Sequence variants of a minibinder against a cupin domain protein

The target was an (S)-ureidoglycine aminohydrolase cupin domain-containing protein.

Target sequence: MSAISVAGQGPTQSERTVDFPRPDRLVKGNPERHTCSLYEHPNMDCGIWQCEVGAWNIVFAPNKQEFFTVIEGHVRIHHKHSNIMIEVGPGEAGIIPPGFEGTFEVVEAVKKYYVNVAV

Starting binder sequence: QSPFDELIRRLRARPKYSAHMRRLVGEIIEYIERNPNAADRDVIAELLQMLERAQNIPYDEYRELKSLLEAIRARVEAQ

Backbone model:
Amino acid sequence: MSAISVAGQGPTQSERTVDFPRPDRLVKGNPERHTCSLYEHPNMDCGIWQCEVGAWNIVFAPNKQEFFTVIEGHVRIHHKHSNIMIEVGPGEAGIIPPGFEGTFEVVEAVKKYYVNVAV
Amino acid sequence: QSPFDELIRRLRARPKYSAHMRRLVGEIIEYIERNPNAADRDVIAELLQMLERAQNIPYDEYRELKSLLEAIRARVEAQ
């Protein structure tokens, strides 16, 4: 690790990737997802993520978790085995815990900073 | 020869991965190298779980890796 980094300025365009949810996990829409990776380490990565309106099922590994903060838009995170739903909007943060299973829903096109941690 | 030696060779030969796939590939290689005495059936089962639980893997990259891992699983189960 050689320097202090500034989040929010974004990396070069060559570091931006575009993808879509897996068809077998798709719940609603077919939202385009954009990832700008800002930092990578064996135990941690972080960046800026943007996504269109849509929803897909997620399954987190038992050793992984995500902290994120929403800059624009709104998301809902639904638990698989309960009626629990958590909504995260601008200026708020969410945590997806290890082993989480549920649905990630983008209610309004979202921009978020994320940090994934593997332990 | 271990079926995972060929897997590692193929994973390292690919010139570019998306950011999320690059991380997954690194984790897969590290897992294999840190578990040299694990049974092949247990290793391939874990690699498939790692793939299924990786976030934001582009579908084309997912399909390619899934196909490689399933071929290894078939070989291991035939033994």

Nothing was measured experimentally; all structures and binding effects were computational predictions.

The first step made N56A and P58K in a binder loop, where Asn56 hydrogen-bonded to target Arg33 and Pro58 rested against target Asp19. The mutant showed diminished predicted binding, and the starting design remained the current lead. No reliable bound arrangement emerged. Alanine cannot make the side-chain hydrogen bond, and losing proline may have loosened the loop, so either mutation could have been responsible.

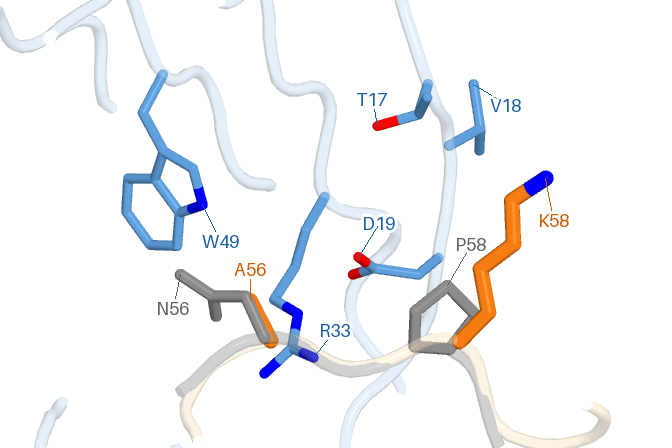
N56A and P58K overlaid on the earlier pose near target Asp19 and Arg33, with old side chains gray, new ones orange and target residues blue. The close-ups each come from a single predicted structure, whose polar contacts are dashed; the discussion ignores those that don't recur across predictions.

The next step combined R53K and Y62D. Binder Arg53, in helix 3, lay along target Val59 to Pro62, while Tyr62, in helix 4, leaned on and hydrogen-bonded to target Arg22. Predicted affinity fell relative to the current lead. The modelled complex was too uncertain to assign contacts. Aspartate could in principle pair with arginine, but may have been too short to replace the tyrosine ring.

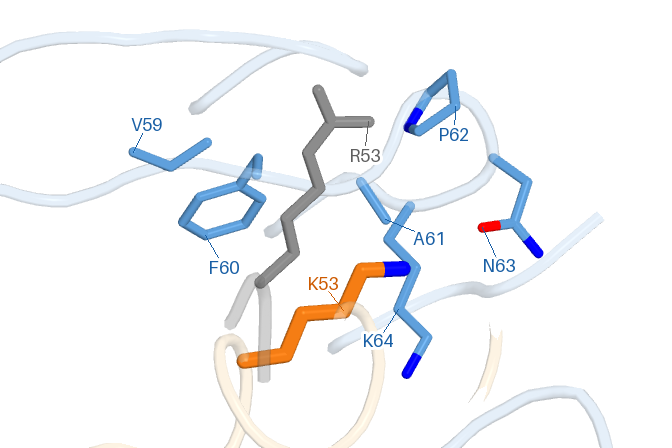
R53K overlaid on the earlier pose beside target Val59 to Lys64.

Y59N and Y62R replaced two tyrosines in binder helix 4. Both touched target Arg22, and Tyr59 also met target Pro23. In terms of computed binding, the pair was a setback from the current lead. The binder could not be placed with confidence, plausibly because the mutations removed aromatic packing and brought a positive charge next to a target arginine.

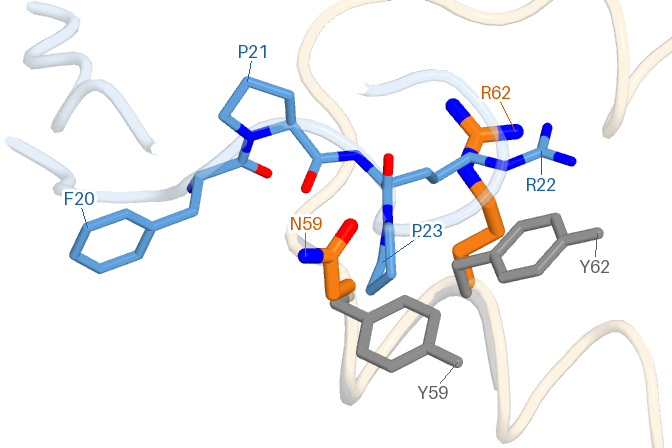
Y59N and Y62R overlaid on the earlier pose near target Arg22 and Pro23.

R23W, E52W, N56Y and Y59L were then made together. Binder Arg23, in helix 2, formed a salt bridge with target Asp45 and hydrogen bonds to the backbone of target His41 and Pro42. Binder Glu52 paired with target Arg22 and Arg25, Asn56 met target Arg33, and Tyr59 covered target Arg22 and Pro23. This binder was a weaker predicted hit than the current lead. Its contacts were unresolved, but exchanging complementary charges for bulky rings probably contributed.

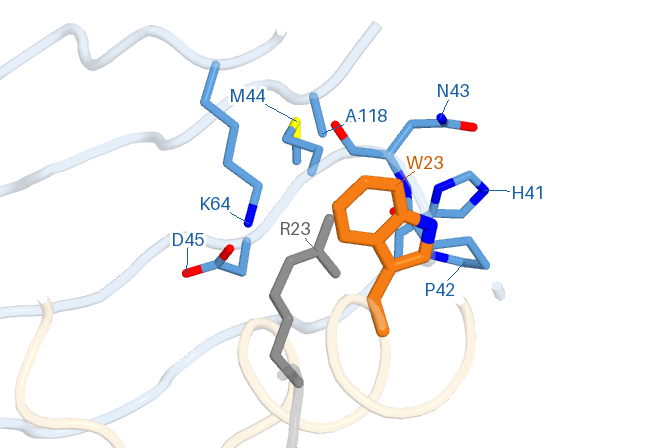
R23W overlaid on the earlier pose near target His41, Pro42 and Asp45.

Another step paired H20R with N56G. Binder His20, in helix 2, hydrogen-bonded to target Thr35, as Asn56 did to target Arg33. Following these mutations, the binder was predicted to bind more weakly than the current lead. No dependable complex was obtained. Arginine may have fitted poorly in place of the compact histidine, and glycine offered no side chain to reach the target.

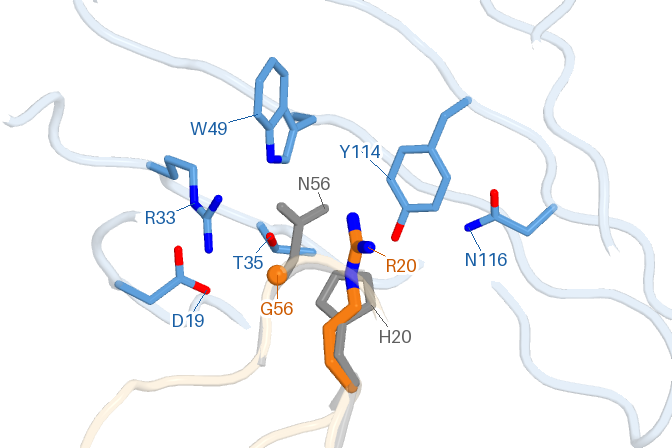
H20R and N56G overlaid on the earlier pose near target Arg33 and Thr35.

H20R and N56G were next joined by R53T and Q55E. Binder Arg53 lay along the target's Val59 to Pro62 segment, where loop residue Gln55 of the binder hydrogen-bonded to the Val59 backbone and touched Phe60. The computed consequence was weakened binding compared with the current lead. The binding geometry was uncertain, and because the variant included an already unfavorable pair, it revealed little about the added mutations.

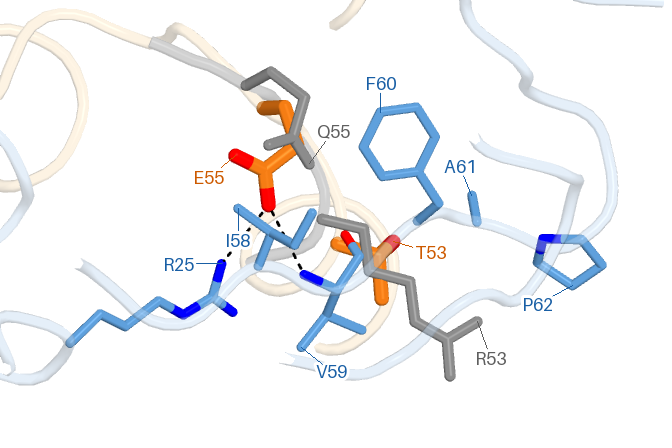
R53T and Q55E beside target Ile58 to Pro62.

A19L and Q55M altered binder Ala19, a helix 2 residue that only grazed target Thr17, Ser37 and Glu40, and Gln55, the partner of the target Val59 backbone. In this mutant, predicted binding was diminished relative to the current lead. New contacts could not be established. Methionine lacks glutamine's hydrogen-bonding amide, which offered one explanation, although the effect of leucine was not separated from it.

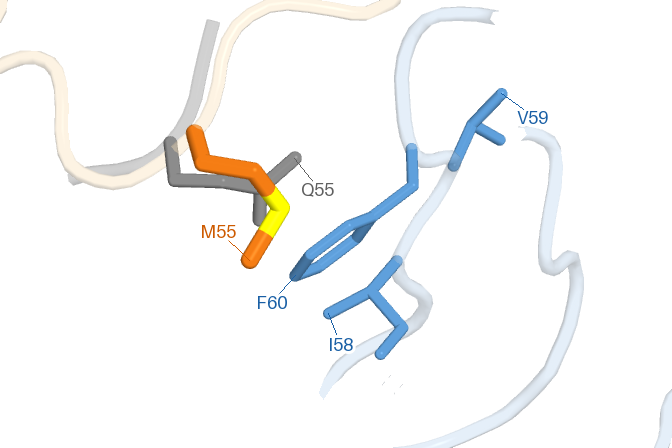
Q55M beside target Ile58, Val59 and Phe60.

The following step made R23Q and Q49F. Binder Arg23 engaged target His41, Pro42 and Asp45, whereas Gln49, in helix 3, had no lasting target contact. Predicted affinity improved, and this variant became the current lead. Binder Gln23 still touched target Asp45, without the salt bridge or backbone hydrogen bonds, and Phe49 settled against target Pro62. Aromatic rings often pack well on proline, but neither mutation could be credited alone.

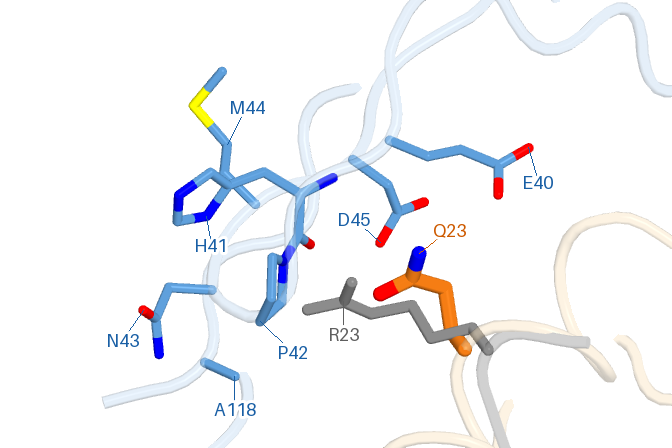
R23Q near target His41, Pro42 and Asp45.

S18L and F49I changed binder Ser18, a loop residue against target Thr17, and Phe49, which touched target Pro62. In terms of predicted binding, this was a large move backward from the current lead. The variant had no well-defined placement. Leucine may have crowded a site suited to a small polar residue, and isoleucine may not have reached the proline.

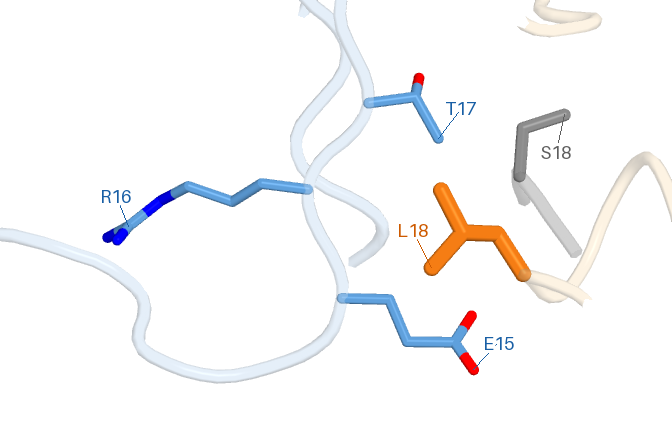
S18L beside target Glu15, Arg16 and Thr17.

Q55E and N56G were then tested as a pair, replacing the binder amides that bonded to the target's Val59 backbone and Arg33. Afterward, the binder was expected to bind far more weakly than the current lead. No trustworthy contacts were available. Charged glutamate cannot donate a hydrogen bond as glutamine does, and glycine adds flexibility, so the loop plausibly lost its hold.

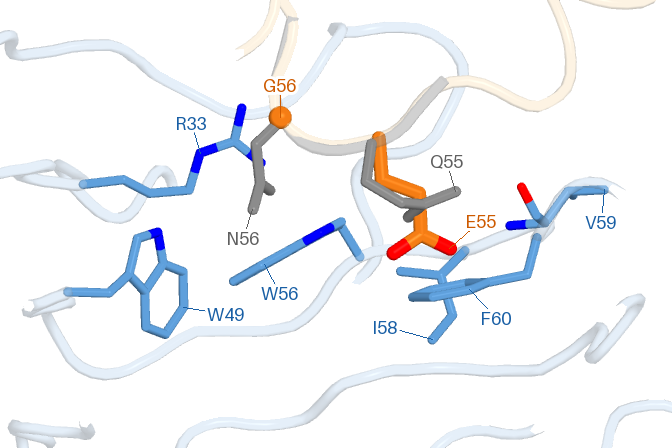
Q55E and N56G overlaid on the earlier pose near target Arg33, Val59 and Phe60.

The next step combined H20R and R53Q. In the current lead, binder His20 touched target Thr35, while Arg53 lay on target Val59 to Ala61, bonded to the Phe60 backbone and paired with target Glu101. The predicted consequence was greatly weakened binding. The complex was poorly defined. Every variant containing H20R had lost ground, which cast suspicion on that mutation, though it was never tested alone.

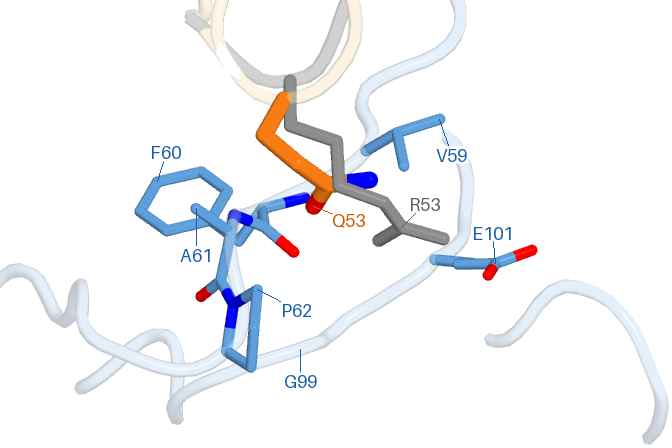
R53Q overlaid on the earlier pose near target Phe60 and Glu101.

H20K and R53T changed the same binder residues, which faced target Thr35 and the Phe60 region, respectively. The mutant's computed binding was diminished against the current lead. Binder Lys20 formed a salt bridge with target Asp45 and touched target Tyr114, leaving Thr35, while binder Gln23 lost its Asp45 contact. Thr53 kept contact with target Val59 and Ala61 but not Glu101. Lysine may have drawn helix 2 away from its preferred contacts.

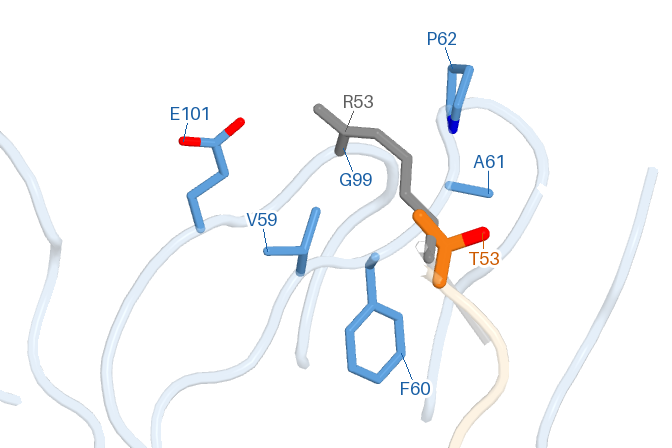
R53T beside target Val59, Ala61 and Glu101.

Q23T, F49Q, R53T and R75A followed. Binder Gln23 touched target Asp45, Phe49 met target Pro62, and Arg53 engaged target Val59 to Ala61 and Glu101; Arg75, in helix 4, had no persistent partner. Predicted affinity was about the same, and the current lead was kept. Binder Thr23 only brushed target Glu40 and Asp45, Gln49 and Ala75 made no stable contact, and Thr53 lay on target Val59 to Ala61. Both the ring at position 49 and the Glu101 salt bridge thus appeared dispensable in this combination.

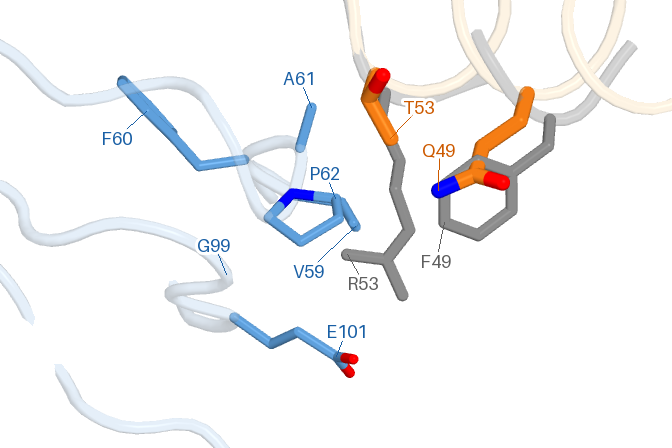
R53T and F49Q near target Val59 to Pro62 and Glu101.

F49W and Y62F exchanged aromatic residues at binder Phe49, beside target Pro62, and Tyr62, which hydrogen-bonded to target Arg22. For modelled binding, this was a major setback from the current lead. No convincing bound position was found. Phenylalanine lacks the hydroxyl for that hydrogen bond, and tryptophan may have been too large for its site.

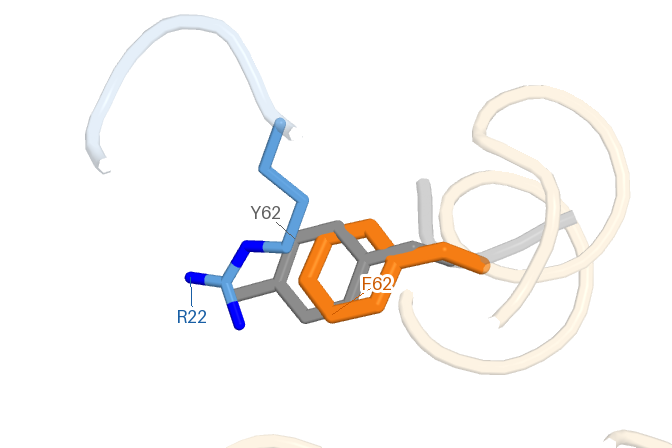
Y62F beside target Arg22.

E30R was then paired with R53T. Binder Glu30, in helix 2, had no consistent target contact, and Arg53 engaged target Val59 to Ala61 and Glu101. The resulting binder was a far stronger predicted hit and became the current lead. Its Arg30 reached target Pro42, Thr53 sat on target Val59 and Ala61, and His20 gained contact with target Tyr114, although Glu52 lost its salt bridge to target Arg25. Since R53T had also appeared in weaker and unchanged variants, the charge reversal may have mattered, perhaps by suiting the acidic target surface around Glu40 and Asp45. Its effect was not isolated.

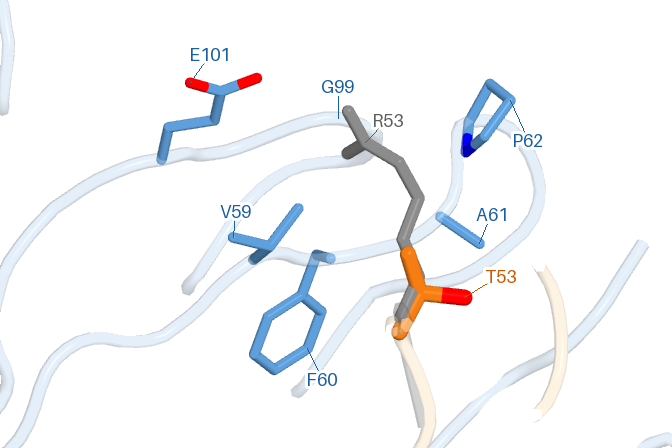
R53T near target Val59, Phe60 and Ala61.

The next step made A19I, E27A, F49I and R63L. Binder Ala19 scarcely reached target Ser37 and Glu40, Glu27 paired with target Lys64, Phe49 touched target Ala61 and Pro62, and Arg63 had no regular partner. Following these mutations, the binder was predicted to bind more strongly and became the current lead. Its Ile19 nestled against target Glu15 to Thr17 and Thr35 to Ser37, while Ala27, Ile49 and Leu63 made no sustained contact. Binder Arg22 gained a salt bridge to target Glu15, Glu52 regained target Arg25, and Asn56 traded packing on target Arg33 for a hydrogen bond to target Trp49. Isoleucine filling space over the target strands was a plausible, though unisolated, source of the gain.

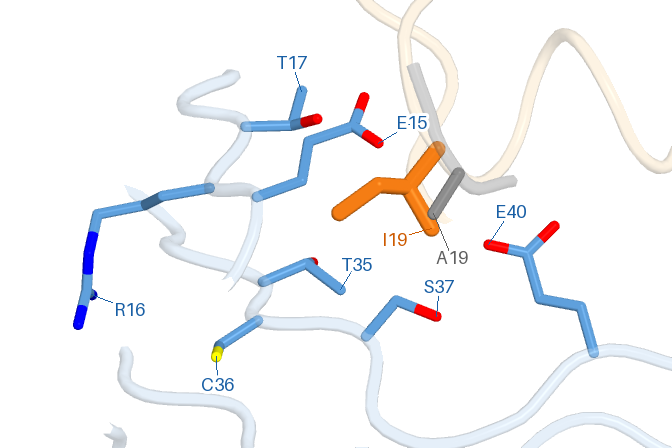
A19I against target Glu15 to Thr17 and Thr35 to Ser37.

T53F and N56F replaced binder Thr53, on target Val59 to Ala61, and Asn56, hydrogen-bonded to target Arg33 and Trp49. The mutant showed sharply diminished predicted binding relative to the current lead. Its interface could not be resolved. Every variant replacing Asn56 had fared worse, consistent with a need for its small amide, although a ring at position 53 may also have caused crowding.

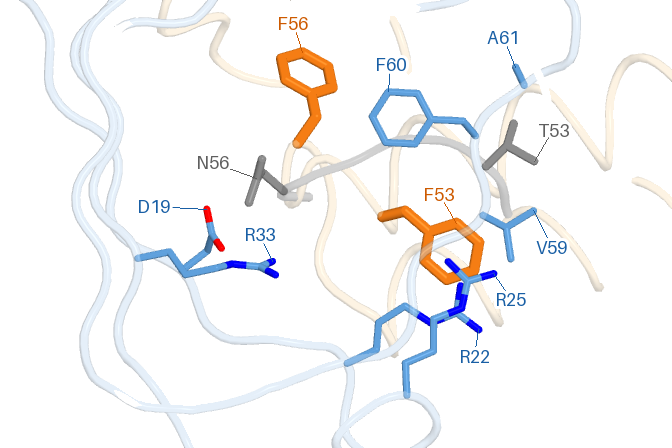
T53F and N56F overlaid on the earlier pose near target Arg33 and Val59 to Ala61.

I19Y and R22K changed binder Ile19, seated between target Thr17 and Ser37, and Arg22, which bridged target Glu15 and Glu40. Computed affinity dropped steeply versus the current lead. There was no reliable structure to interpret. Tyrosine may have overfilled a space that accommodated isoleucine, and lysine, despite keeping the charge, may have spanned the glutamates less well.

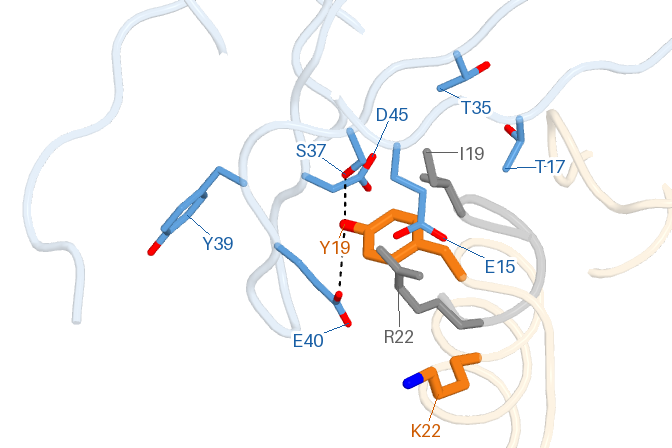
I19Y and R22K near target Glu15, Thr17, Ser37 and Glu40.

The best design overall came from the step that made A19I, E27A, F49I and R63L. Relative to the start it carried A19I, R23Q, E27A, E30R, Q49I, R53T and R63L, and its predicted binding was far better, with a confidently modelled interface.

Final binder sequence: QSPFDELIRRLRARPKYSIHMRQLVGAIIRYIERNPNAADRDVIAELLIMLETAQNIPYDEYLELKSLLEAIRARVEAQ

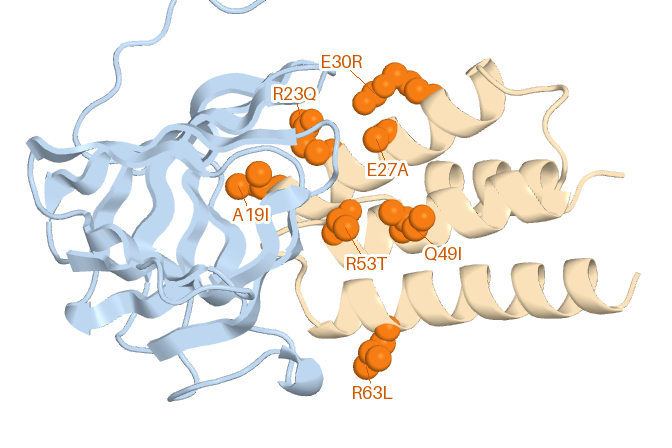
The final complex, with the target pale blue, the binder pale orange and side chains differing from the start as orange spheres.

Along binder helix 2, the predictions favored isoleucine at position 19 against the target strands, histidine at 20 for target Thr35 and Tyr114, and arginine at 22 for target Glu15 and Glu40. Glutamine at 23 and arginine at 30 accompanied gains, touching target Asp45 and Pro42, respectively. Elsewhere, the favored binder offered an acidic Glu52 to target Arg22 and Arg25, a compact Thr53 to target Val59 to Ala61, and the amides of Gln55 and Asn56 to the target's Val59 backbone, Arg33 and Trp49. It kept Pro58 against target Asp19, and Tyr59 and Tyr62 around target Arg22.

The predictions disfavored variants that replaced those amides or tyrosines, put a long basic residue at binder position 20, or introduced leucine at 18 or tyrosine at 19. Salt bridges to target Asp45, Lys64 and Glu101 appeared unnecessary. Because mutations were always made in groups, these preferences for individual positions remained inferences.